# Design review: a minibinder against phosphoribosylglycinamide formyltransferase

The target was bacterial phosphoribosylglycinamide formyltransferase.

Target sequence: MIGVLVSGEGTNLQALIDDGLPIAAVASNRGDAGALARADEAAIPNRVFELDAYSDRAARDRELADWLQLRGVDLVVLAGYMQLLTPVFLDRFRDRIVNVHPSLLPQFPGARAIADALAAGVDTTGVTVHYVDEGLDTGAVIRQEPVAVEPRATLIERIHAVEHRILPEVVRELCAH

Starting binder: MNEKEVDEAFEELKKLVIKAVEEFKEKYNADVFVFADKEGVVVIFHVTDPKDPDEIFHVYIVITKDGEVKEFDDD

This is the structural model for those sequences.
């Protein structure tokens, strides 16, 4: 069963839903995330874990991990989830957390990947699906696909389109095993 | 319009966009990046989450050469 972590509008979550994947839970660090409405429409249990409701990140992550495990989650998918996970969470789901990142890792790690690629003037960026470890975007790569930067006006849309295709593919393969 | 008048109109448009971007940066504690070519303009906002100062969320605004406006956020 899959748990999906989100922070935003949830178009990657929607791609996972549309692919018919076994999603048991959706969690957001933000109560205003549009992804919560998508989970509701798909009748998927969802819950908000805002950092300011907890004494620290470890306490928030502990309750998040407990809730996901209660829902039978054994694979965690970060789909636009913009917070680092603490060791408490990483230990609960060791080797069972995947993320999608809008660059060809190890190029342009971190929160500024698209802006950094544009500023660097590279011809090609991409999308990487990878395992999550303690580092920032340093876990083992599962799948990559290059994306031409130009025309820049369509880059974001084309990155999202690649994410919407390869993330469900990877998650399906991992669920089959 | 001749080529000079088009260039002057484009420069005026650029000034208005820059002014709007600067106002947004001050209002929302955001870093803003603008990339333009003949196919359109990409504006990237990195907005600091007021509830978690270690978090940045993204708003992407794309204005195509045909005048379409598209918006994207974190996925």
């Amino acid at each position: 069963m899959i748990g999906v972590l989100v922070s935003g509008e949830g178009t990657n979550l929607q791609a996972l839903i549309d692919d018919g994947l076994p999603i048991a839970a959706v969690a957001s660090n933000r109560g205003d995330a549009g992804a919560l409405a998508r989970a509701d429409e798909a009748a998927i249990p969802n819950r908000v874990f805002e950092l300011d409701a907890y004494s620290d990140r470890a306490a928030r992550d502990r309750e998040l991990a407990d809730w996901l495990q209660l829902r039978g989650v054994d694979l965690v998918v970060l789909a636009g989830y913009m917070q680092l996970l603490t060791p408490v969470f990483l230990d609960r789901f060791r080797d069972r957390i995947v993320n999608v990142h809008p660059s060809l890792l190890p190029q342009f790690p971190g929160a500024r990947a698209i802006a950094d690629a544009l500023a660097a003037g590279v011809d090609t960026t991409g999308v990487t699906v990878h395992y999550v470890d303690e580092g920032l975007d340093t876990g083992a790569v599962i799948r990559q696909e290059p994306v031409a930067v130009e025309p820049r006006a369509t880059l974001i849309e084309r990155i999202h389109a690649v994410e919407h295709r390869i993330l469900p593919e990877v998650v399906r393969e991992l669920c089959a095993h | 319009m001749n080529e000079k008048e088009v260039d002057e109109a484009f420069e005026e448009l650029k000034k208005l966009v820059i002014k709007a971007v600067e106002e947004f940066k001050e209002k929302y504690n955001a870093d803003v990046f603008v990339f333009a070519d003949k196919e359109g303009v990409v504006v990237i906002f990195h907005v600091t989450d007021p509830k978690d100062p270690d978090e940045i969320f993204h708003v992407y605004i794309v204005i195509t050469k045909d005048g379409e406006v598209k918006e994207f956020d974190d996925d």

Every structure and effect reported here rests on a computed prediction of the interface, not on measurement.

## 1. D73Y

Binder Asp73, on strand 4, touched target Gly8 and Glu9, bonding to the latter's backbone despite their like charges. Tyrosine left predicted affinity about level, and the starting design remained the lead. Tyr73 kept only the packing against Glu9, so relief from repulsion may have offset the lost hydrogen bond.

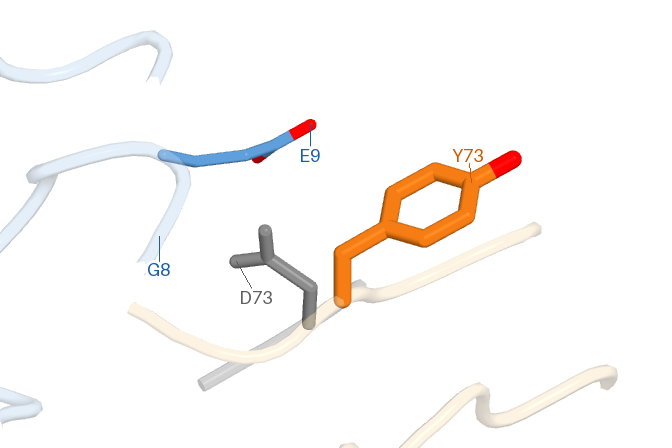
D73Y beside target Gly8 and Glu9, with the old side chain gray, the new one orange and target residues blue. Each close-up shows one of several predicted models, with close polar atoms joined by dashes; a bond that most other predictions lack is treated as absent in the text.

## 2. G40T/E55D

Binder Gly40, on strand 2, grazed target Ala153, while loop residue Glu55 rested against target Gln83. Predicted affinity was higher, and this candidate became the current lead. Thr40 packed against target Arg152 and Ala153, and Asp55 added a hydrogen bond to Gln83. Either the fuller packing or that bond could explain the gain.

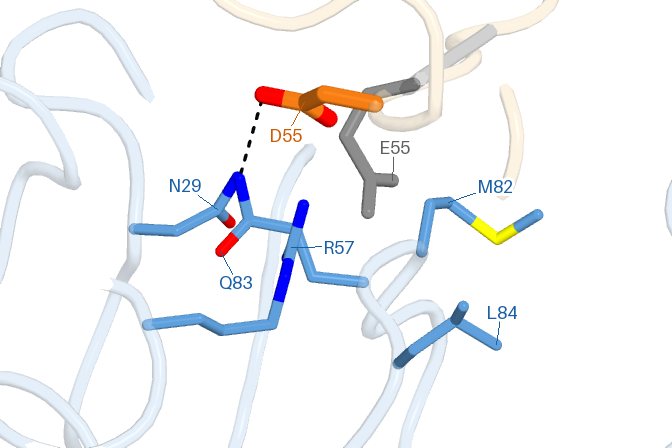
E55D with target Asn29, Arg57, Met82, Gln83 and Leu84.

## 3. A36W

Binder Ala36, on strand 1, only brushed target Arg152. Tryptophan was expected to hurt binding and was dropped. Its ring made no more contact than alanine had, while binder His46 lost a hydrogen bond to target Arg112. The bulk may have disturbed the binder's own packing.

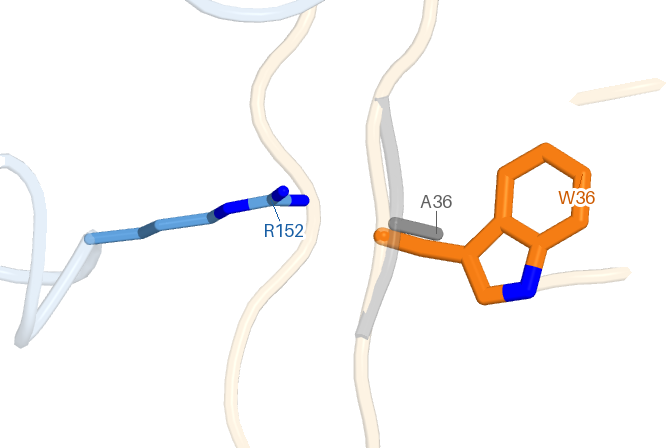
A36W beside target Arg152.

## 4. T40G/F72Y/D75Q

Binder Thr40 lay against target Arg152 and Ala153, and Phe72, on strand 4, against target Ile156, Glu157 and His160. The binder's terminal Asp75 hydrogen-bonded to target Gly10, Thr11 and Asn12. Together the swaps lowered predicted affinity, so the lead stood. Gly40 gave up its packing, Tyr72 lost Glu157, and Gln75 lost Gly10 while still bonding to Thr11 and Asn12. Any of these losses could have mattered.

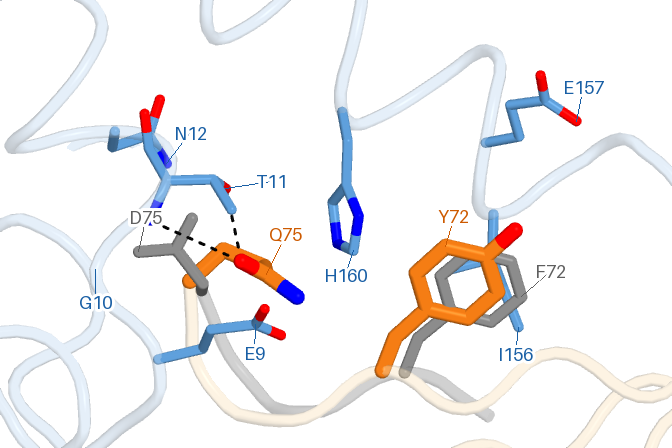
D75Q and F72Y with target Glu9 to Asn12, Ile156, Glu157 and His160.

## 5. F10Y

Binder Phe10, in the helix, had no lasting contact with the target. Predicted affinity held steady with tyrosine, which was not kept. Tyr10 also stayed off the interface, presumably leaving its hydroxyl nothing to contribute.

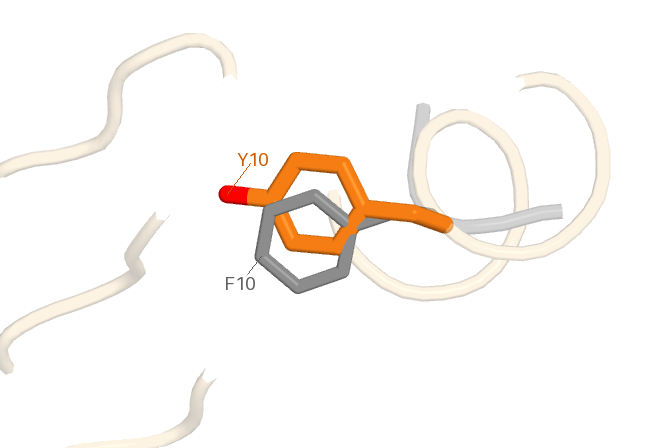
F10Y, with no target residue near enough to draw.

## 6. A36Y

This candidate put tyrosine at binder Ala36, which scarcely reached target Arg152. Predicted affinity fell, and alanine stayed. Tyr36 made the same marginal contact, so the interface did not explain the drop. With tryptophan behaving alike, the site probably lacked room for a large ring.

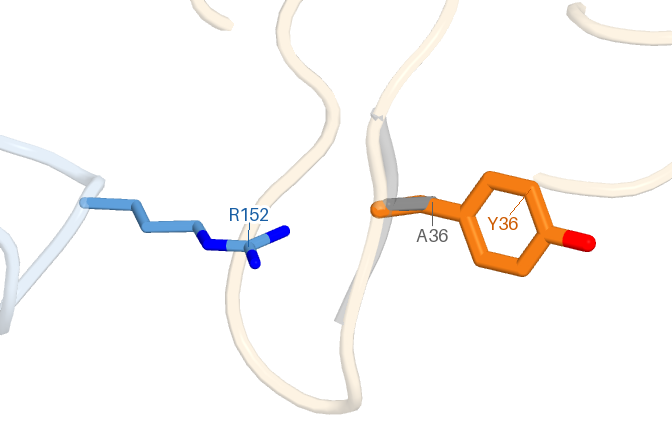
A36Y beside target Arg152.

## 7. D52H

The binder's loop residue Asp52 touched target Leu51 and formed a salt bridge with target Arg57. Histidine was expected neither to help nor to hurt, and the lead was unchanged. His52 kept the Leu51 contact and hydrogen-bonded to the target's own Asp52, perhaps compensating for the lost bridge.

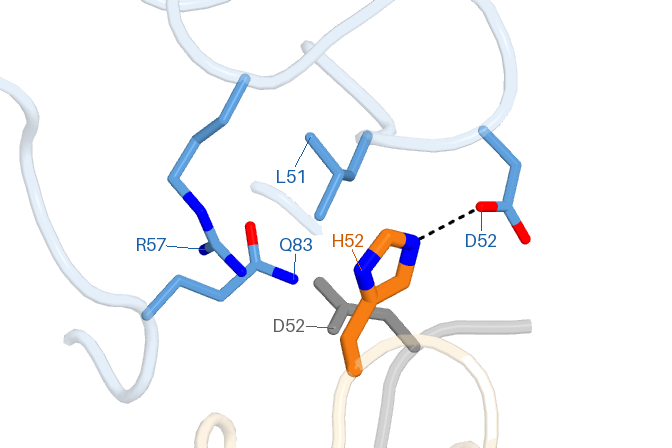
Binder swap D52H with target Leu51, Asp52, Arg57 and Gln83.

## 8. Y60L/D74I

Binder Tyr60, on strand 3, covered target Ile114 and Ile156, and Asp74, in the tail, touched target Met82. Predicted affinity barely moved, and neither swap was retained. Leu60 reached both isoleucines, while Ile74 kept Met82 and added target Gly8 and a backbone bond to target Glu9. Hydrogen bonds lost elsewhere, to target Arg112 and Gln83, may have cancelled those additions.

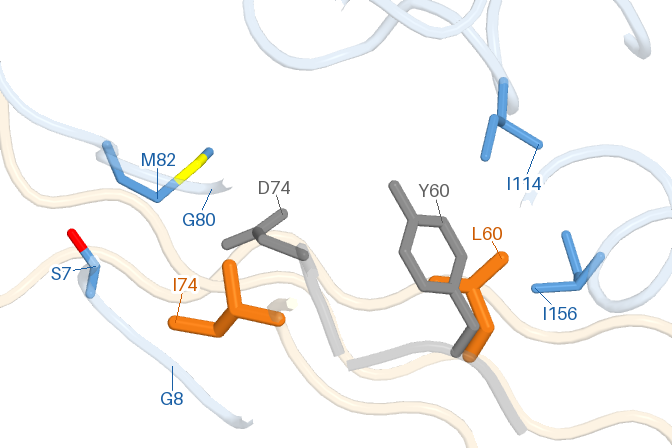
D74I and Y60L with target Ser7, Gly8, Gly80, Met82, Ile114 and Ile156.

## 9. F33D/D55E/D73S

Binder Phe33, on strand 1, grazed target Arg112, Asp55 bonded to target Gln83, and Asp73 sat against target Gly8 and Glu9. The combination was expected to help binding and became the current lead. Asp33 formed a salt bridge with Arg112, the longer Glu55 reached target Asn29 and Met82 as well as Gln83, and Ser73 largely withdrew from Glu9. Better charge matching and longer reach were both plausible causes, though no swap was isolated.

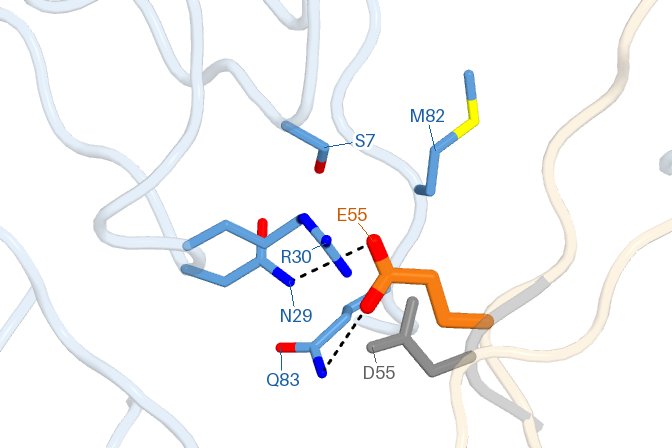
D55E with target Ser7, Asn29, Arg30, Met82 and Gln83.

## 10. F35M/D52T/E55L

Binder Phe35, on strand 1, covered target Ala115, Leu118 and Ala119. Binder Asp52 engaged target Leu51, Arg57 and Gln83, and Glu55 bonded to target Asn29 and Gln83. Predicted affinity was lower, and the candidate was set aside. Met35 lost Ala119, Thr52 lost the Arg57 salt bridge, and Leu55 lay against target Arg30 and Met82 without hydrogen bonds. Removing two acids from this polar patch probably contributed.

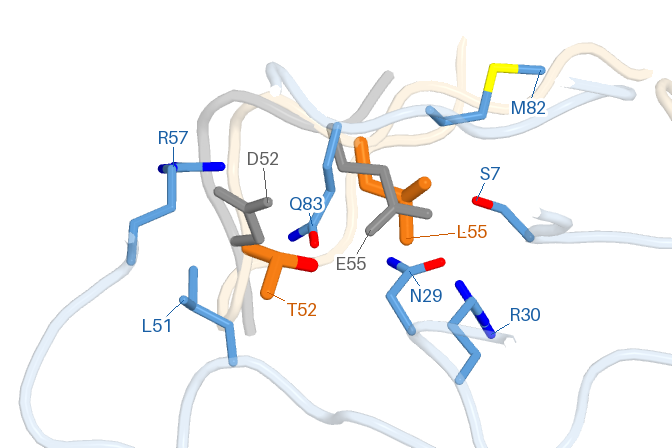
E55L and D52T with target residues including Asn29, Arg30, Arg57 and Gln83.

## 11. H46D/E55S/H58W

Binder His46, on strand 2, hydrogen-bonded to target Arg112, Glu55 to target Asn29 and Gln83, and His58, on strand 3, to the backbone of target Ala111. These swaps were expected to hurt and were discarded. Trp58 kept the backbone bond, but Asp46 lost steady contact and Ser55 hardly touched the target, suggesting that the shorter side chains could not span the gap.

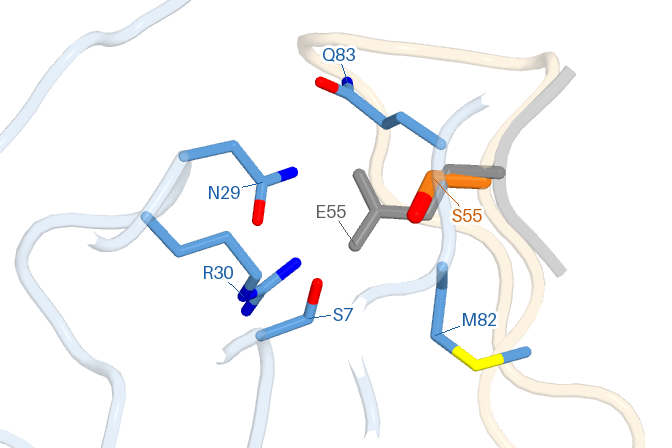
E55S with target Ser7, Asn29, Arg30, Met82 and Gln83.

## 12. F35Y/V42Q

Binder Phe35 sat on the target helix at Ala115, Leu118 and Ala119, while Val42, on strand 2, skimmed target Leu118 and Arg152. Predicted affinity was far lower, and the lead stood. Tyr35 and Gln42 bonded to the backbones of Ala115 and Arg152, respectively. Stripping water from polar groups beside a hydrophobic patch may have cost more than those bonds returned.

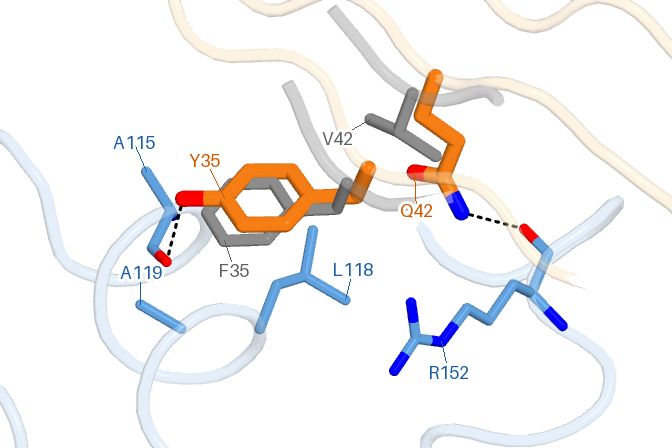
F35Y and V42Q with target Ala115, Leu118, Ala119 and Arg152.

## 13. H58N

Binder His58 packed against target Ala111 and bonded to its backbone. Asparagine raised predicted affinity, making this the current lead. Asn58 kept the bond but shed the packing, so no added contact explained the gain. A compact amide may simply have fitted more easily.

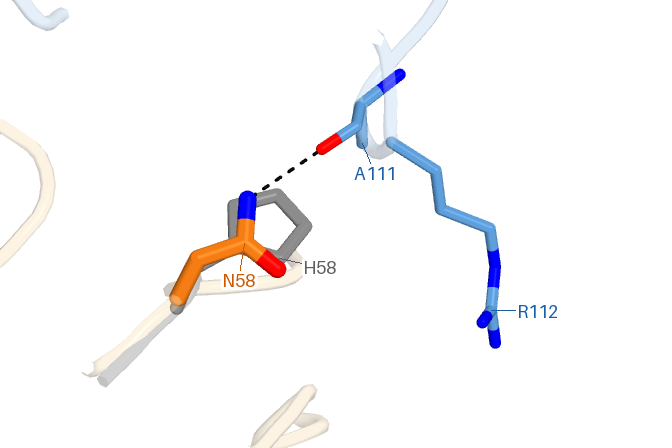
H58N beside target Ala111 and Arg112.

## 14. T40G/E55D

Binder Thr40 rested on target Arg152 and Ala153, and Glu55 engaged target Asn29, Arg30, Met82 and Gln83. The pair was expected to hurt and was not carried forward. Gly40 lost its packing, and Asp55 kept Asn29 and Met82 but lost Gln83 and the Arg30 salt bridge. Since E55D also appeared in candidate 2, the opposite outcomes hinted that threonine at 40 mattered.

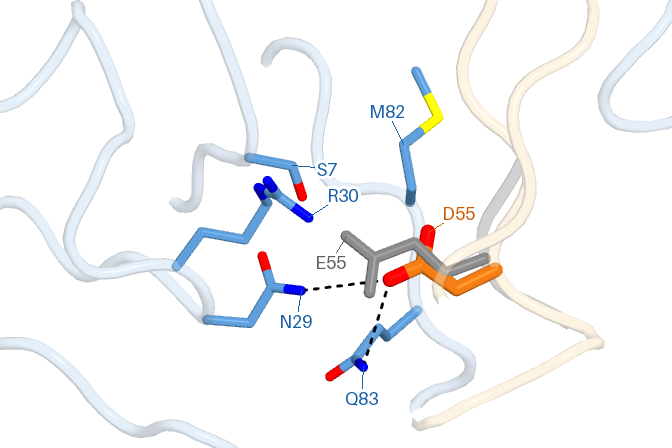
E55D with target Ser7, Asn29, Arg30, Met82 and Gln83.

## 15. V41I

Binder Val41, on strand 2, made no persistent target contact. Isoleucine made little difference to predicted affinity, and valine stayed. Ile41 likewise missed the target. Binder Phe57 lost its packing against target Ser7, Arg30 and Met82, apparently at little cost.

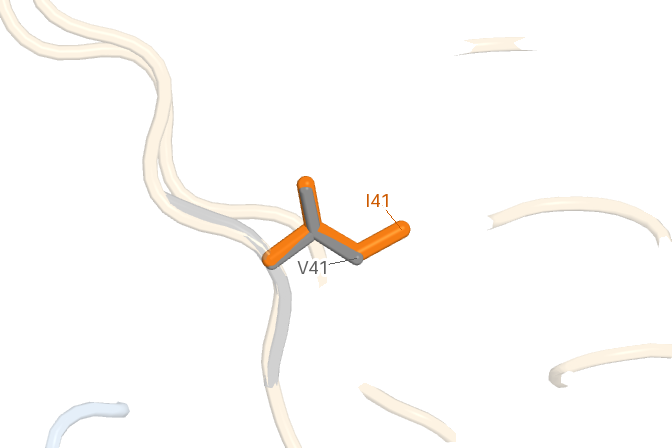
V41I, with no target residue near enough to draw.

## Final design and what the predictions favored

Candidate 13 was the best overall, with far higher predicted affinity than the start. It carried F33D/G40T/H58N/D73S, with position 55 back at glutamate.

Final binder: MNEKEVDEAFEELKKLVIKAVEEFKEKYNADVDVFADKETVVVIFHVTDPKDPDEIFNVYIVITKDGEVKEFSDD

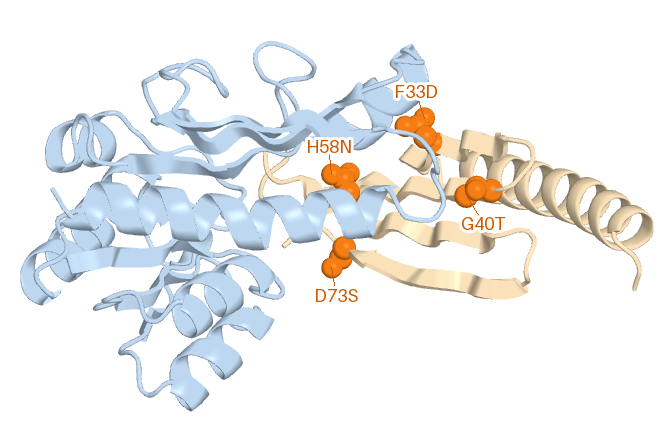
The final complex, with the target pale blue, the binder pale orange and side chains that differ from the start as orange spheres.

The predictions favored hydrophobic strand residues against the target's helices: binder Phe35 on Ala115, Leu118 and Ala119, Tyr60 (or possibly leucine) on Ile114 and Ile156, and Phe72 on Ile156 and Glu157. Designs with threonine at binder position 40 fared better than those with glycine, always alongside other swaps. Asparagine at 58, bonded to the backbone of target Ala111, was the only gain isolated to one swap.

Around that center, the favored designs placed acids at polar sites: binder Asp52 by target Arg57, Glu55 among target Asn29, Arg30 and Gln83, and Asp75 on the target's Gly10 to Asn12 stretch. Binder His46 and an acid on strand 1 met target Arg112.

The predictions disfavored large aromatics at binder position 36 and combinations that removed the acid at 55. The steepest predicted loss came from making positions 35 and 42 more polar together, even though both gained hydrogen bonds.